Substitution series for a minibinder against a bacterial DUF3368 protein

The target is a bacterial DUF3368 domain-containing protein.

Target sequence: MTQRLGLIVTDASPLITLGAARALSCLLMPRVQVLIPDMVYAEVTRDMAKLGAEEIVEWLQANRGPVQIAPTTIYAEFEALLTINPQTRSEDRGERAALEVLGYETARDPELQAMLLFEDTDIRSRQFVRLLPERATAISTGDFLHELEAAGRIQSADHILDEAASRGRNVEKQRQPIAGEVARAPLREQLTRHDEPPEPDRSR

Starting minibinder, 81 residues: SDEEEFLKAMEDVKKEFKKYGLDSPDNLKEIFEKAEEKFTKRHDSDEEILKENPRYKKRADDIIRLFKKYIKEEYDEKRRR

In silico complex, binder last:
């Protein structure tokens, strides 16, 4: 029996894509906790003039229970580096922070099934997927939107991607699903069990 | 463990500062103090959110504690003599 999804952790690129599409509300449709690693949040808000930044900040403020910023040692490192070199680049720190959050959450709760939302843009992203904890899977923004469409929660994944593209976001890699059935099954199971919406236990 | 990961991160920071010749104990102490301040400010401003998930308040506090422990053990104890 597939464990139903209990947690979504985001990388930076899906937040930018969904922010640009004005579709961040899609992240709440599975009715599970959404965690943004503090390193990822720092990355996407570092320059408020960049695409999606204002939408992400406003969306987080409007959804402060379901969406939380998760502390990481990756961000602690990044802040130290910025103190001497303000030009320090984020590199793969968003992905490393997401892995830290997934590791922490799945170690704390043996029954938790988690999902990393990412955009596969290079071989480094694929290597980070291989480092996922056992009870975590990864899907792309395109896979996520396709599952919402198939479950009837949105009318068209392509329309949402078109909205992001009209705002300047390159979304072509998101138009074709890339994750296999095993990676998508926890989200699909969660979307079909809409009459049993458990709240995540935030006090544990 | 969280402490092992934190110490690895701080070692990476020291290596980066060494490239610039800025790895003196006084400089590193100041850098880690500033980094701790910024980390704290990031997570203090979200205290309302953290009340709904007290584990993340505790995790932020644990990382802050690791900063302070590291600064004390690596830099302050030489100056107590």
């Amino acid at each position: 029996m597939t464990q139903r999804l209990g947690l979504i952790v985001t990388d930076a690129s899906p937040l930018i894509t969904l922010g640009a599409a004005r579709a961040l509300s899609c992240l709440l449709m599975p009715r599970v906790q959404v965690l943004i690693p503090d390193m990822v949040y720092a990355e996407v808000t570092r320059d408020m003039a960049k695409l999606g930044a204002e939408e992400i900040v406003e969306w987080l403020q409007a959804n402060r229970g379901p969406v939380q910023i998760a502390p990481t040692t990756i961000y602690a490192e990044f802040e130290a580096l910025l103190t001497i070199n303000p030009q320090t680049r984020s590199e793969d720190r968003g992905e490393r922070a997401a892995l830290e959050v997934l590791g922490y959450e799945t170690a704390r709760d043996p029954e938790l099934q988690a999902m990393l939302l990412f955009e596969d843009t290079d071989i480094r992203s694929r290597q980070f997927v291989r480092l996922l904890p056992e009870r975590a899977t990864a899907i792309s923004t395109g896979d996520f939107l396709h599952e919402l469409e198939a479950a009837g929660r949105i009318q068209s994944a392509d329309h949402i991607l078109d909205e992001a593209a009209s705002r300047g976001r390159n979304v072509e890699k998101q138009r074709q699903p890339i994750a296999g059935e095993v990676a998508r099954a926890p989200l699909r199971e969660q979307l079909t069990r809409h009459d049993e919406p458990p709240e995540p236990d935030r006090s544990r | 463990s969280d402490e092992e990961e934190f110490l690895k991160a701080m070692e990476d920071v020291k290596k980066e500062f060494k490239k610039y010749g800025l790895d003196s104990p006084d400089n590193l102490k100041e850098i880690f103090e500033k980094a701790e301040e910024k980390f704290t400010k990031r997570h203090d401003s979200d205290e309302e959110i953290l009340k709904e998930n007290p584990r993340y308040k505790k995790r932020a506090d644990d990382i802050i504690r690791l900063f302070k422990k590291y600064i004390k053990e690596e830099y302050d104890e030489k100056r107590r003599r």

All structures and binding outcomes here are computed predictions, not measurements.

1. The starting design is the first template, and it receives R55->N in helix 3. R55 forms a salt bridge with target E105 and lies against the like-charged target R108. The variant's predicted affinity is far lower, and the template is kept. No reliable bound pose emerges, so N55 has no contacts to assign. A short, neutral amide probably cannot replace the charge pair with E105.

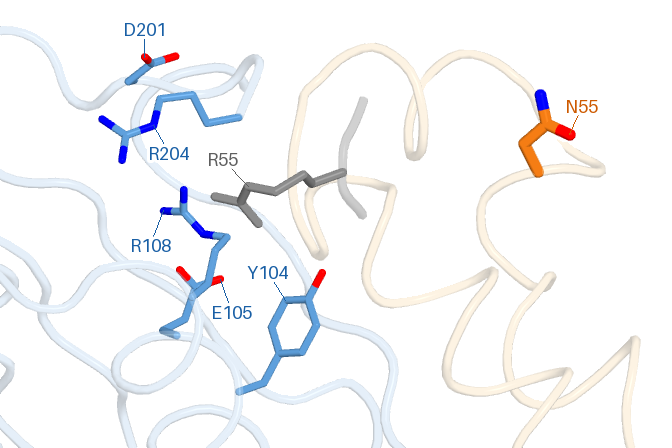
R55->N, with the variant laid onto the template's pose, showing the old side chain in gray, the new one in orange and target residues including Y104, E105 and R108 in blue. In every panel, a dashed line is a polar contact in that particular model; the text goes by what most predictions agree on, which may be fewer bonds.

2. D12->R reverses a charge in helix 1, where D12 sits close to target E77. With this substitution, predicted binding strengthens greatly, and the variant becomes the template. R12 rests against E77 and forms a salt bridge with it. Turning repulsion into attraction likely outweighs the cost of bringing a positive charge near target R96.

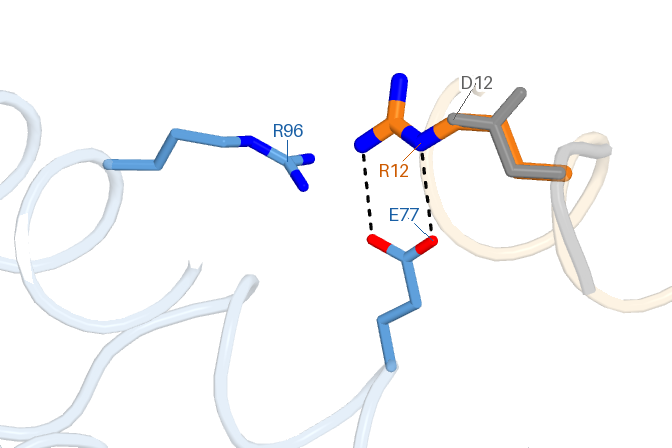
D12->R with target E77 and R96.

3. R42->N in helix 2 is paired with Y56->F in helix 3. In the template, R42 lies against target Y41 and Y75, and Y56 against target L35 and Q68. The modeled complex suggests much looser binding, so neither is kept. The binder shifts, and neither new residue holds a stable contact. The shorter side chain at 42, the missing hydroxyl at 56, or both could be responsible.

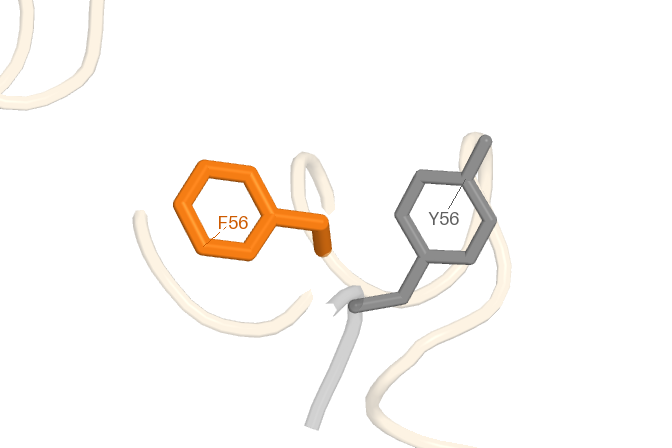
Y56->F, with the template laid onto the new pose and no target residue near enough to draw.

4. K38->R changes a helix 2 lysine that touches target E79. Given this substitution, the binder is expected to bind worse, and K38 stays. R38 keeps both the positive charge and the contact with E79, while binder E48 gains a salt bridge with target R64. These contacts do not explain the decline.

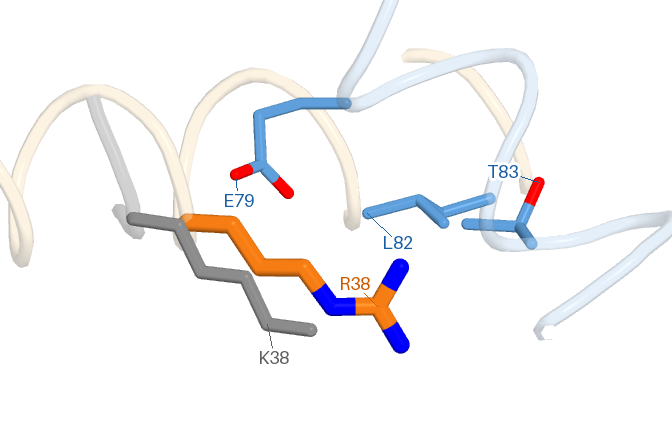
K38->R with target E79, L82 and T83.

5. I31->Q and R42->K both fall in helix 2, where I31 touches target T83 and R42 touches target Y41 and Y75. The pair appears detrimental to predicted binding and is dropped. Q31 only grazes T83, and K42 retains Y75 but loses Y41. Poorer packing at either position may be the cause, and a salt bridge gained between binder E48 and target R64 does not appear to compensate.

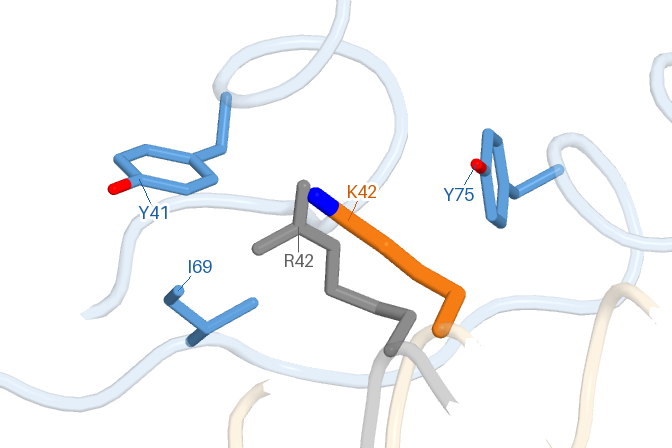
R42->K with target Y41, I69 and Y75.

6. F39->L in helix 2 comes with A60->E in helix 3. F39 sits against target Y75 and A76, and A60 against target P71. Computed affinity is far lower than for the template, which is retained. The variant cannot be placed on the target with confidence. Leucine gives up an aromatic face, and glutamate puts bulk and charge where a methyl group meets proline. Either could disrupt packing, but their effects cannot be separated.

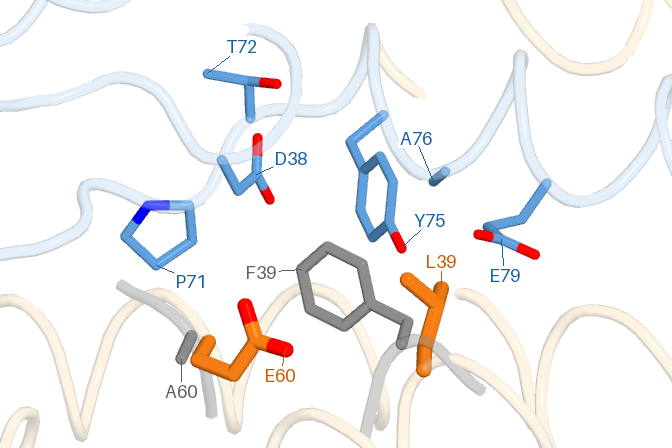
F39->L and A60->E with target residues including P71, Y75 and A76.

7. F17->A removes a helix 1 ring that contacts target I84. When it is applied, modeled binding strengthens, and this variant becomes the template, carrying R12 with it. A17 still touches I84. Binder E16 now reaches I84 too, and binder Y20 lies against target N85 and hydrogen bonds to it. The smaller side chain plausibly lets this end of the helix settle closer to the target.

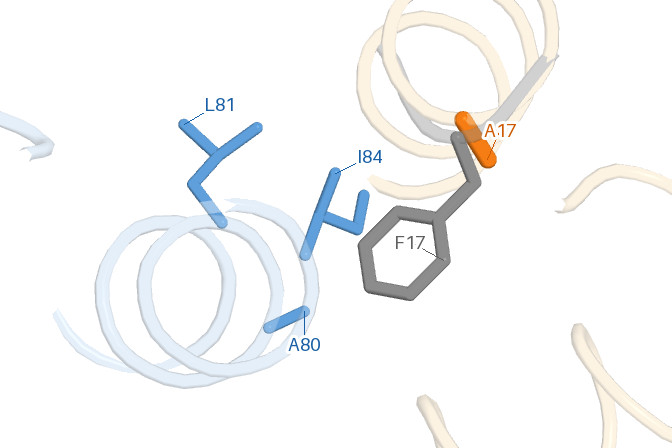
F17->A with target A80, L81 and I84.

8. L50->F enlarges a helix 2 residue that rests on Q68 and I69 in a target strand. The modeled complex suggests essentially unchanged binding, and the template keeps L50. F50 makes only glancing contact with I69, while binder E48 gains a salt bridge with target R64. The larger ring seems to be accommodated without adding useful packing.

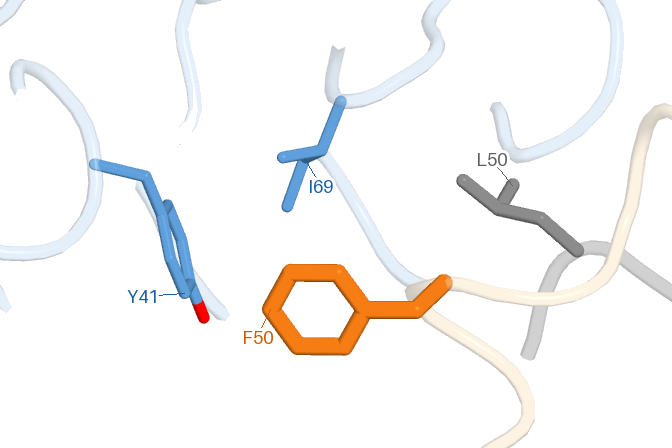
L50->F with target Y41 and I69, the template laid onto the new pose.

9. F67->L alters a helix 3 residue in contact with target A76. With leucine here, the binder is predicted to bind about as well, and the template stands. L67 scarcely reaches A76. Binder Y56 gains contact with target E105, while binder R59 loses its hydrogen bond to the target P71 backbone and its salt bridge with target E100. Either these changes offset one another or the lost contacts contribute little.

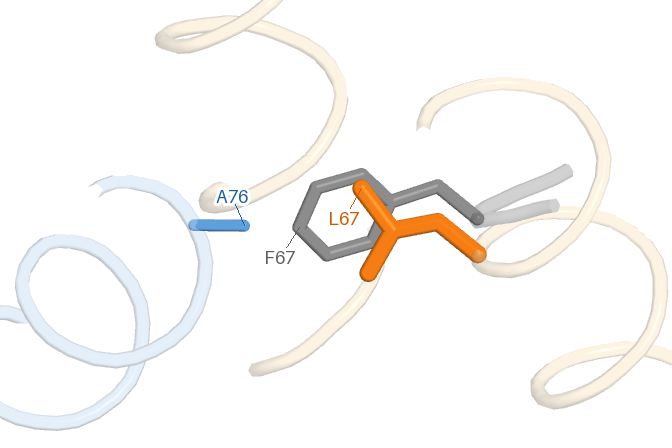
F67->L with target A76.

10. A9->R places a long, basic side chain in helix 1, where A9 touches target E77. It appears inconsequential for predicted binding and is not carried forward. R9 forms a salt bridge with E77, hydrogen bonds to target T73 and touches target I74, but also approaches target R96. Binder R12 already pairs with E77 in the template, so a second arginine may add too little to outweigh the nearby positive charge.

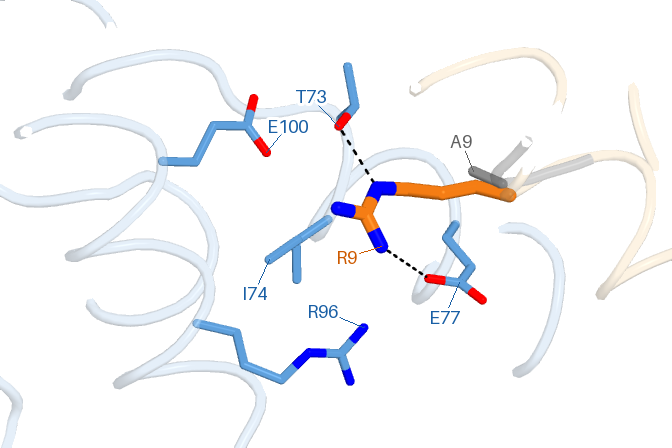
A9->R with target T73, I74, E77, R96 and E100.

11. R59->V shortens a helix 3 residue that lies against target P71 and Y104, hydrogen bonds to the P71 backbone and forms a salt bridge with target E100. Predicted affinity is similar to the template's, and R59 stays. V59 makes neither polar interaction but still touches P71 and Y104. As in variant 9, the polar contacts look dispensable, perhaps because they barely repay the cost of displacing water.

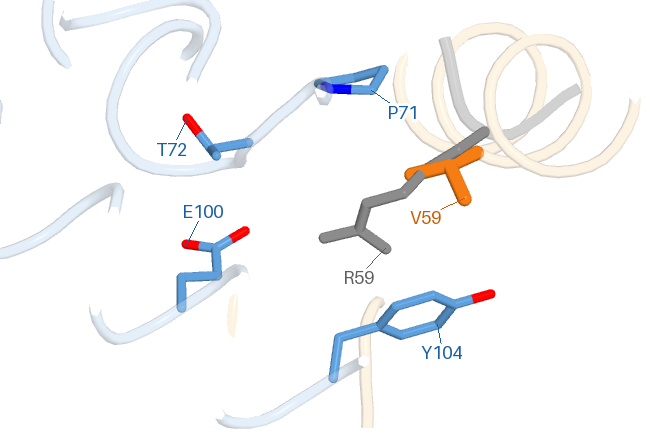
R59->V with target P71, T72, E100 and Y104.

12. R42->F and D46->N each remove a charge from helix 2. In the current template, R42 touches target Y41, A42 and Y75, and D46 touches target I69. With both applied, binding is expected to strengthen, and the variant becomes the template. F42 keeps the arginine's partners and adds target D38, while N46 stays on I69. Binder H43 gains contact with target Y75, binder L50 reaches target P71, and binder I49 gains a backbone hydrogen bond with target Q68. A phenyl ring plausibly suits this tyrosine-rich patch, though neutralizing position 46 may also matter, and neither substitution is tested alone.

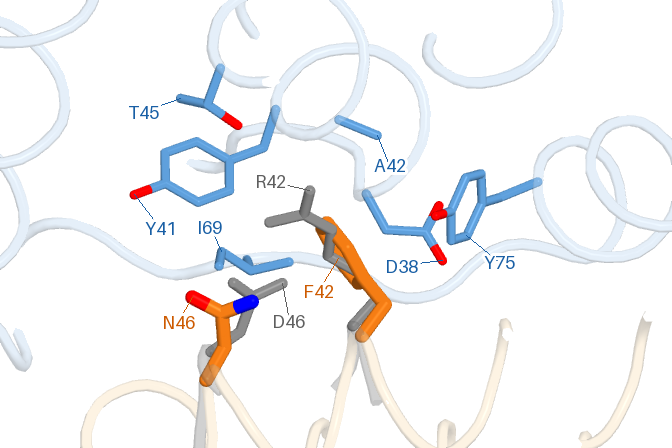
R42->F and D46->N with target D38, Y41, A42, T45, I69 and Y75.

13. L50->P falls late in helix 2, where L50 now contacts target I69 and P71. The modeled complex points to looser binding, so leucine is kept. P50 only brushes target R64 and Q68. Binder I49 loses target L60 and R64, and binder H43 loses target Y75. Because phenylalanine is tolerated here despite little contact, the likely problem is the backbone: proline lacks the amide hydrogen used in helical bonding and may displace its neighbors.

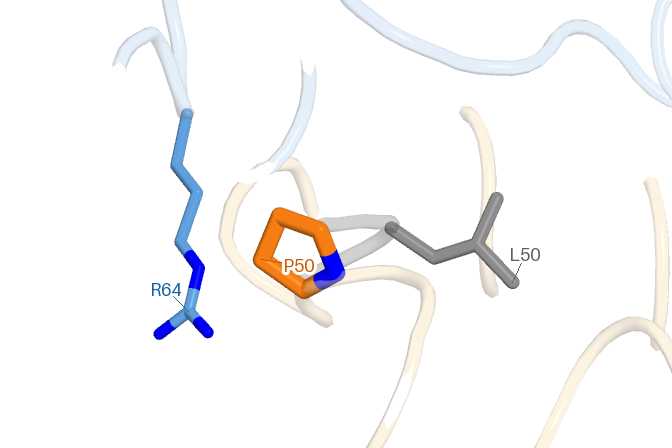
L50->P with target R64, the template laid onto the new pose.

14. Y20->N in helix 1 is combined with A35->G in helix 2. Y20 touches target I84 and N85 and hydrogen bonds to the latter, while A35 sits against target E79 and A80. Given both, the binder is expected to bind much as before, and the template is unchanged. N20 keeps only I84, and G35 has faint contact with target E79, A80 and T83. The lost interactions seem to contribute little.

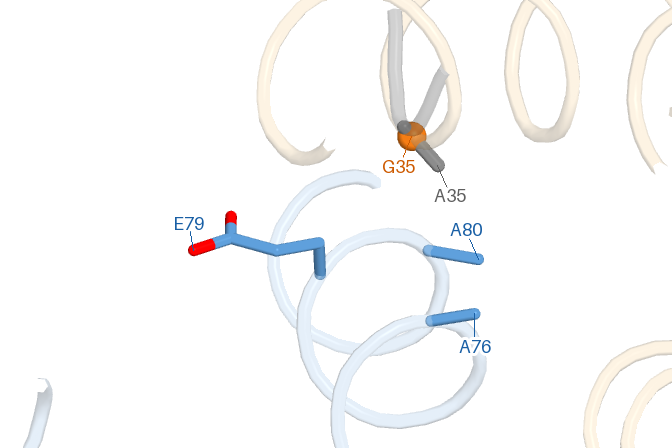
A35->G with target A76, E79 and A80.

15. Y20->R is tried alone, replacing the helix 1 tyrosine that touches target I84 and hydrogen bonds to target N85. It appears neutral for computed binding, and Y20 remains. R20 lies against both residues without the hydrogen bond, and binder L22 loses contact with I84. Together with variant 14, this suggests that the bond to N85 is not essential.

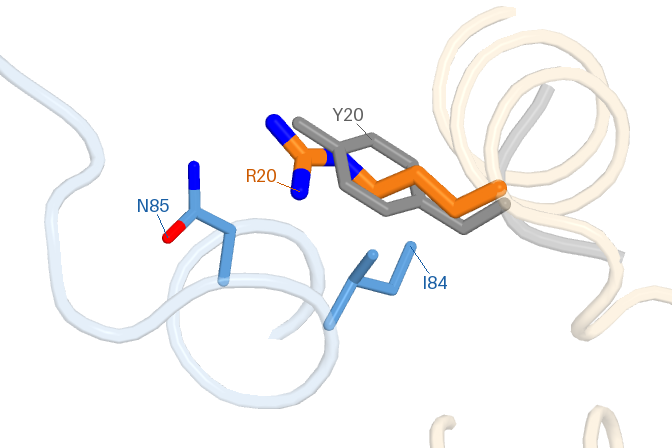
Y20->R with target I84 and N85.

16. L22->W, in the loop after helix 1, accompanies K38->G in helix 2. L22 touches target I84, and K38 touches target E79. Predicted affinity is about level with the template, and neither is adopted. W22 stays on I84, while G38 hardly meets E79. Unless the two effects cancel, the lysine contributes little, which would make the decline in variant 4 a cost of adding arginine rather than of losing lysine.

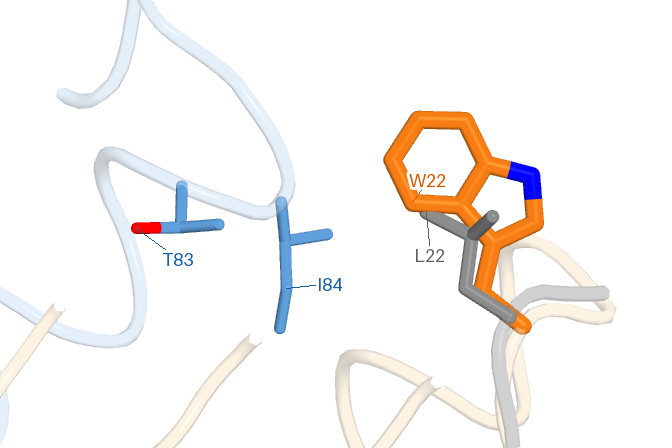
L22->W with target T83 and I84.

The best design overall is variant 12, which carries D12->R, F17->A, R42->F and D46->N. Its predicted binding is far better than that of the starting design, and its interface is modeled with confidence.

Final sequence: SDEEEFLKAMERVKKEAKKYGLDSPDNLKEIFEKAEEKFTKFHDSNEEILKENPRYKKRADDIIRLFKKYIKEEYDEKRRR

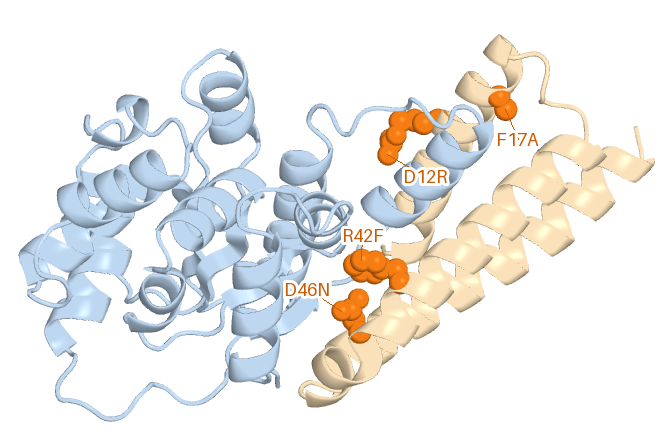
The whole final complex, with the target in pale blue, the binder in pale orange and side chains that differ from the start as orange spheres.

Along the target helix spanning T73 to I84, the predictions favor a positive side chain at binder position 12, paired with target E77, and a small one at 17, beside target I84. At target Y41 and Y75, they favor an aromatic residue at binder position 42, together with a neutral amide at 46 against target I69. They also favor keeping binder R55 opposite target E105, and a helix-compatible hydrophobic residue at 50. Binder I31, F39, Y56 and A60 are sensible to retain, although the evidence for each comes only from paired substitutions.

Binder positions 9, 20, 22, 35, 59 and 67 tolerate the substitutions tried, and extra polar contacts do not by themselves improve predicted binding. In the binder, the predictions disfavor an acid at 12, a bulky ring at 17, arginine at 38, proline at 50 and asparagine at 55, as well as the combinations that put asparagine or lysine at 42 or glutamate at 60.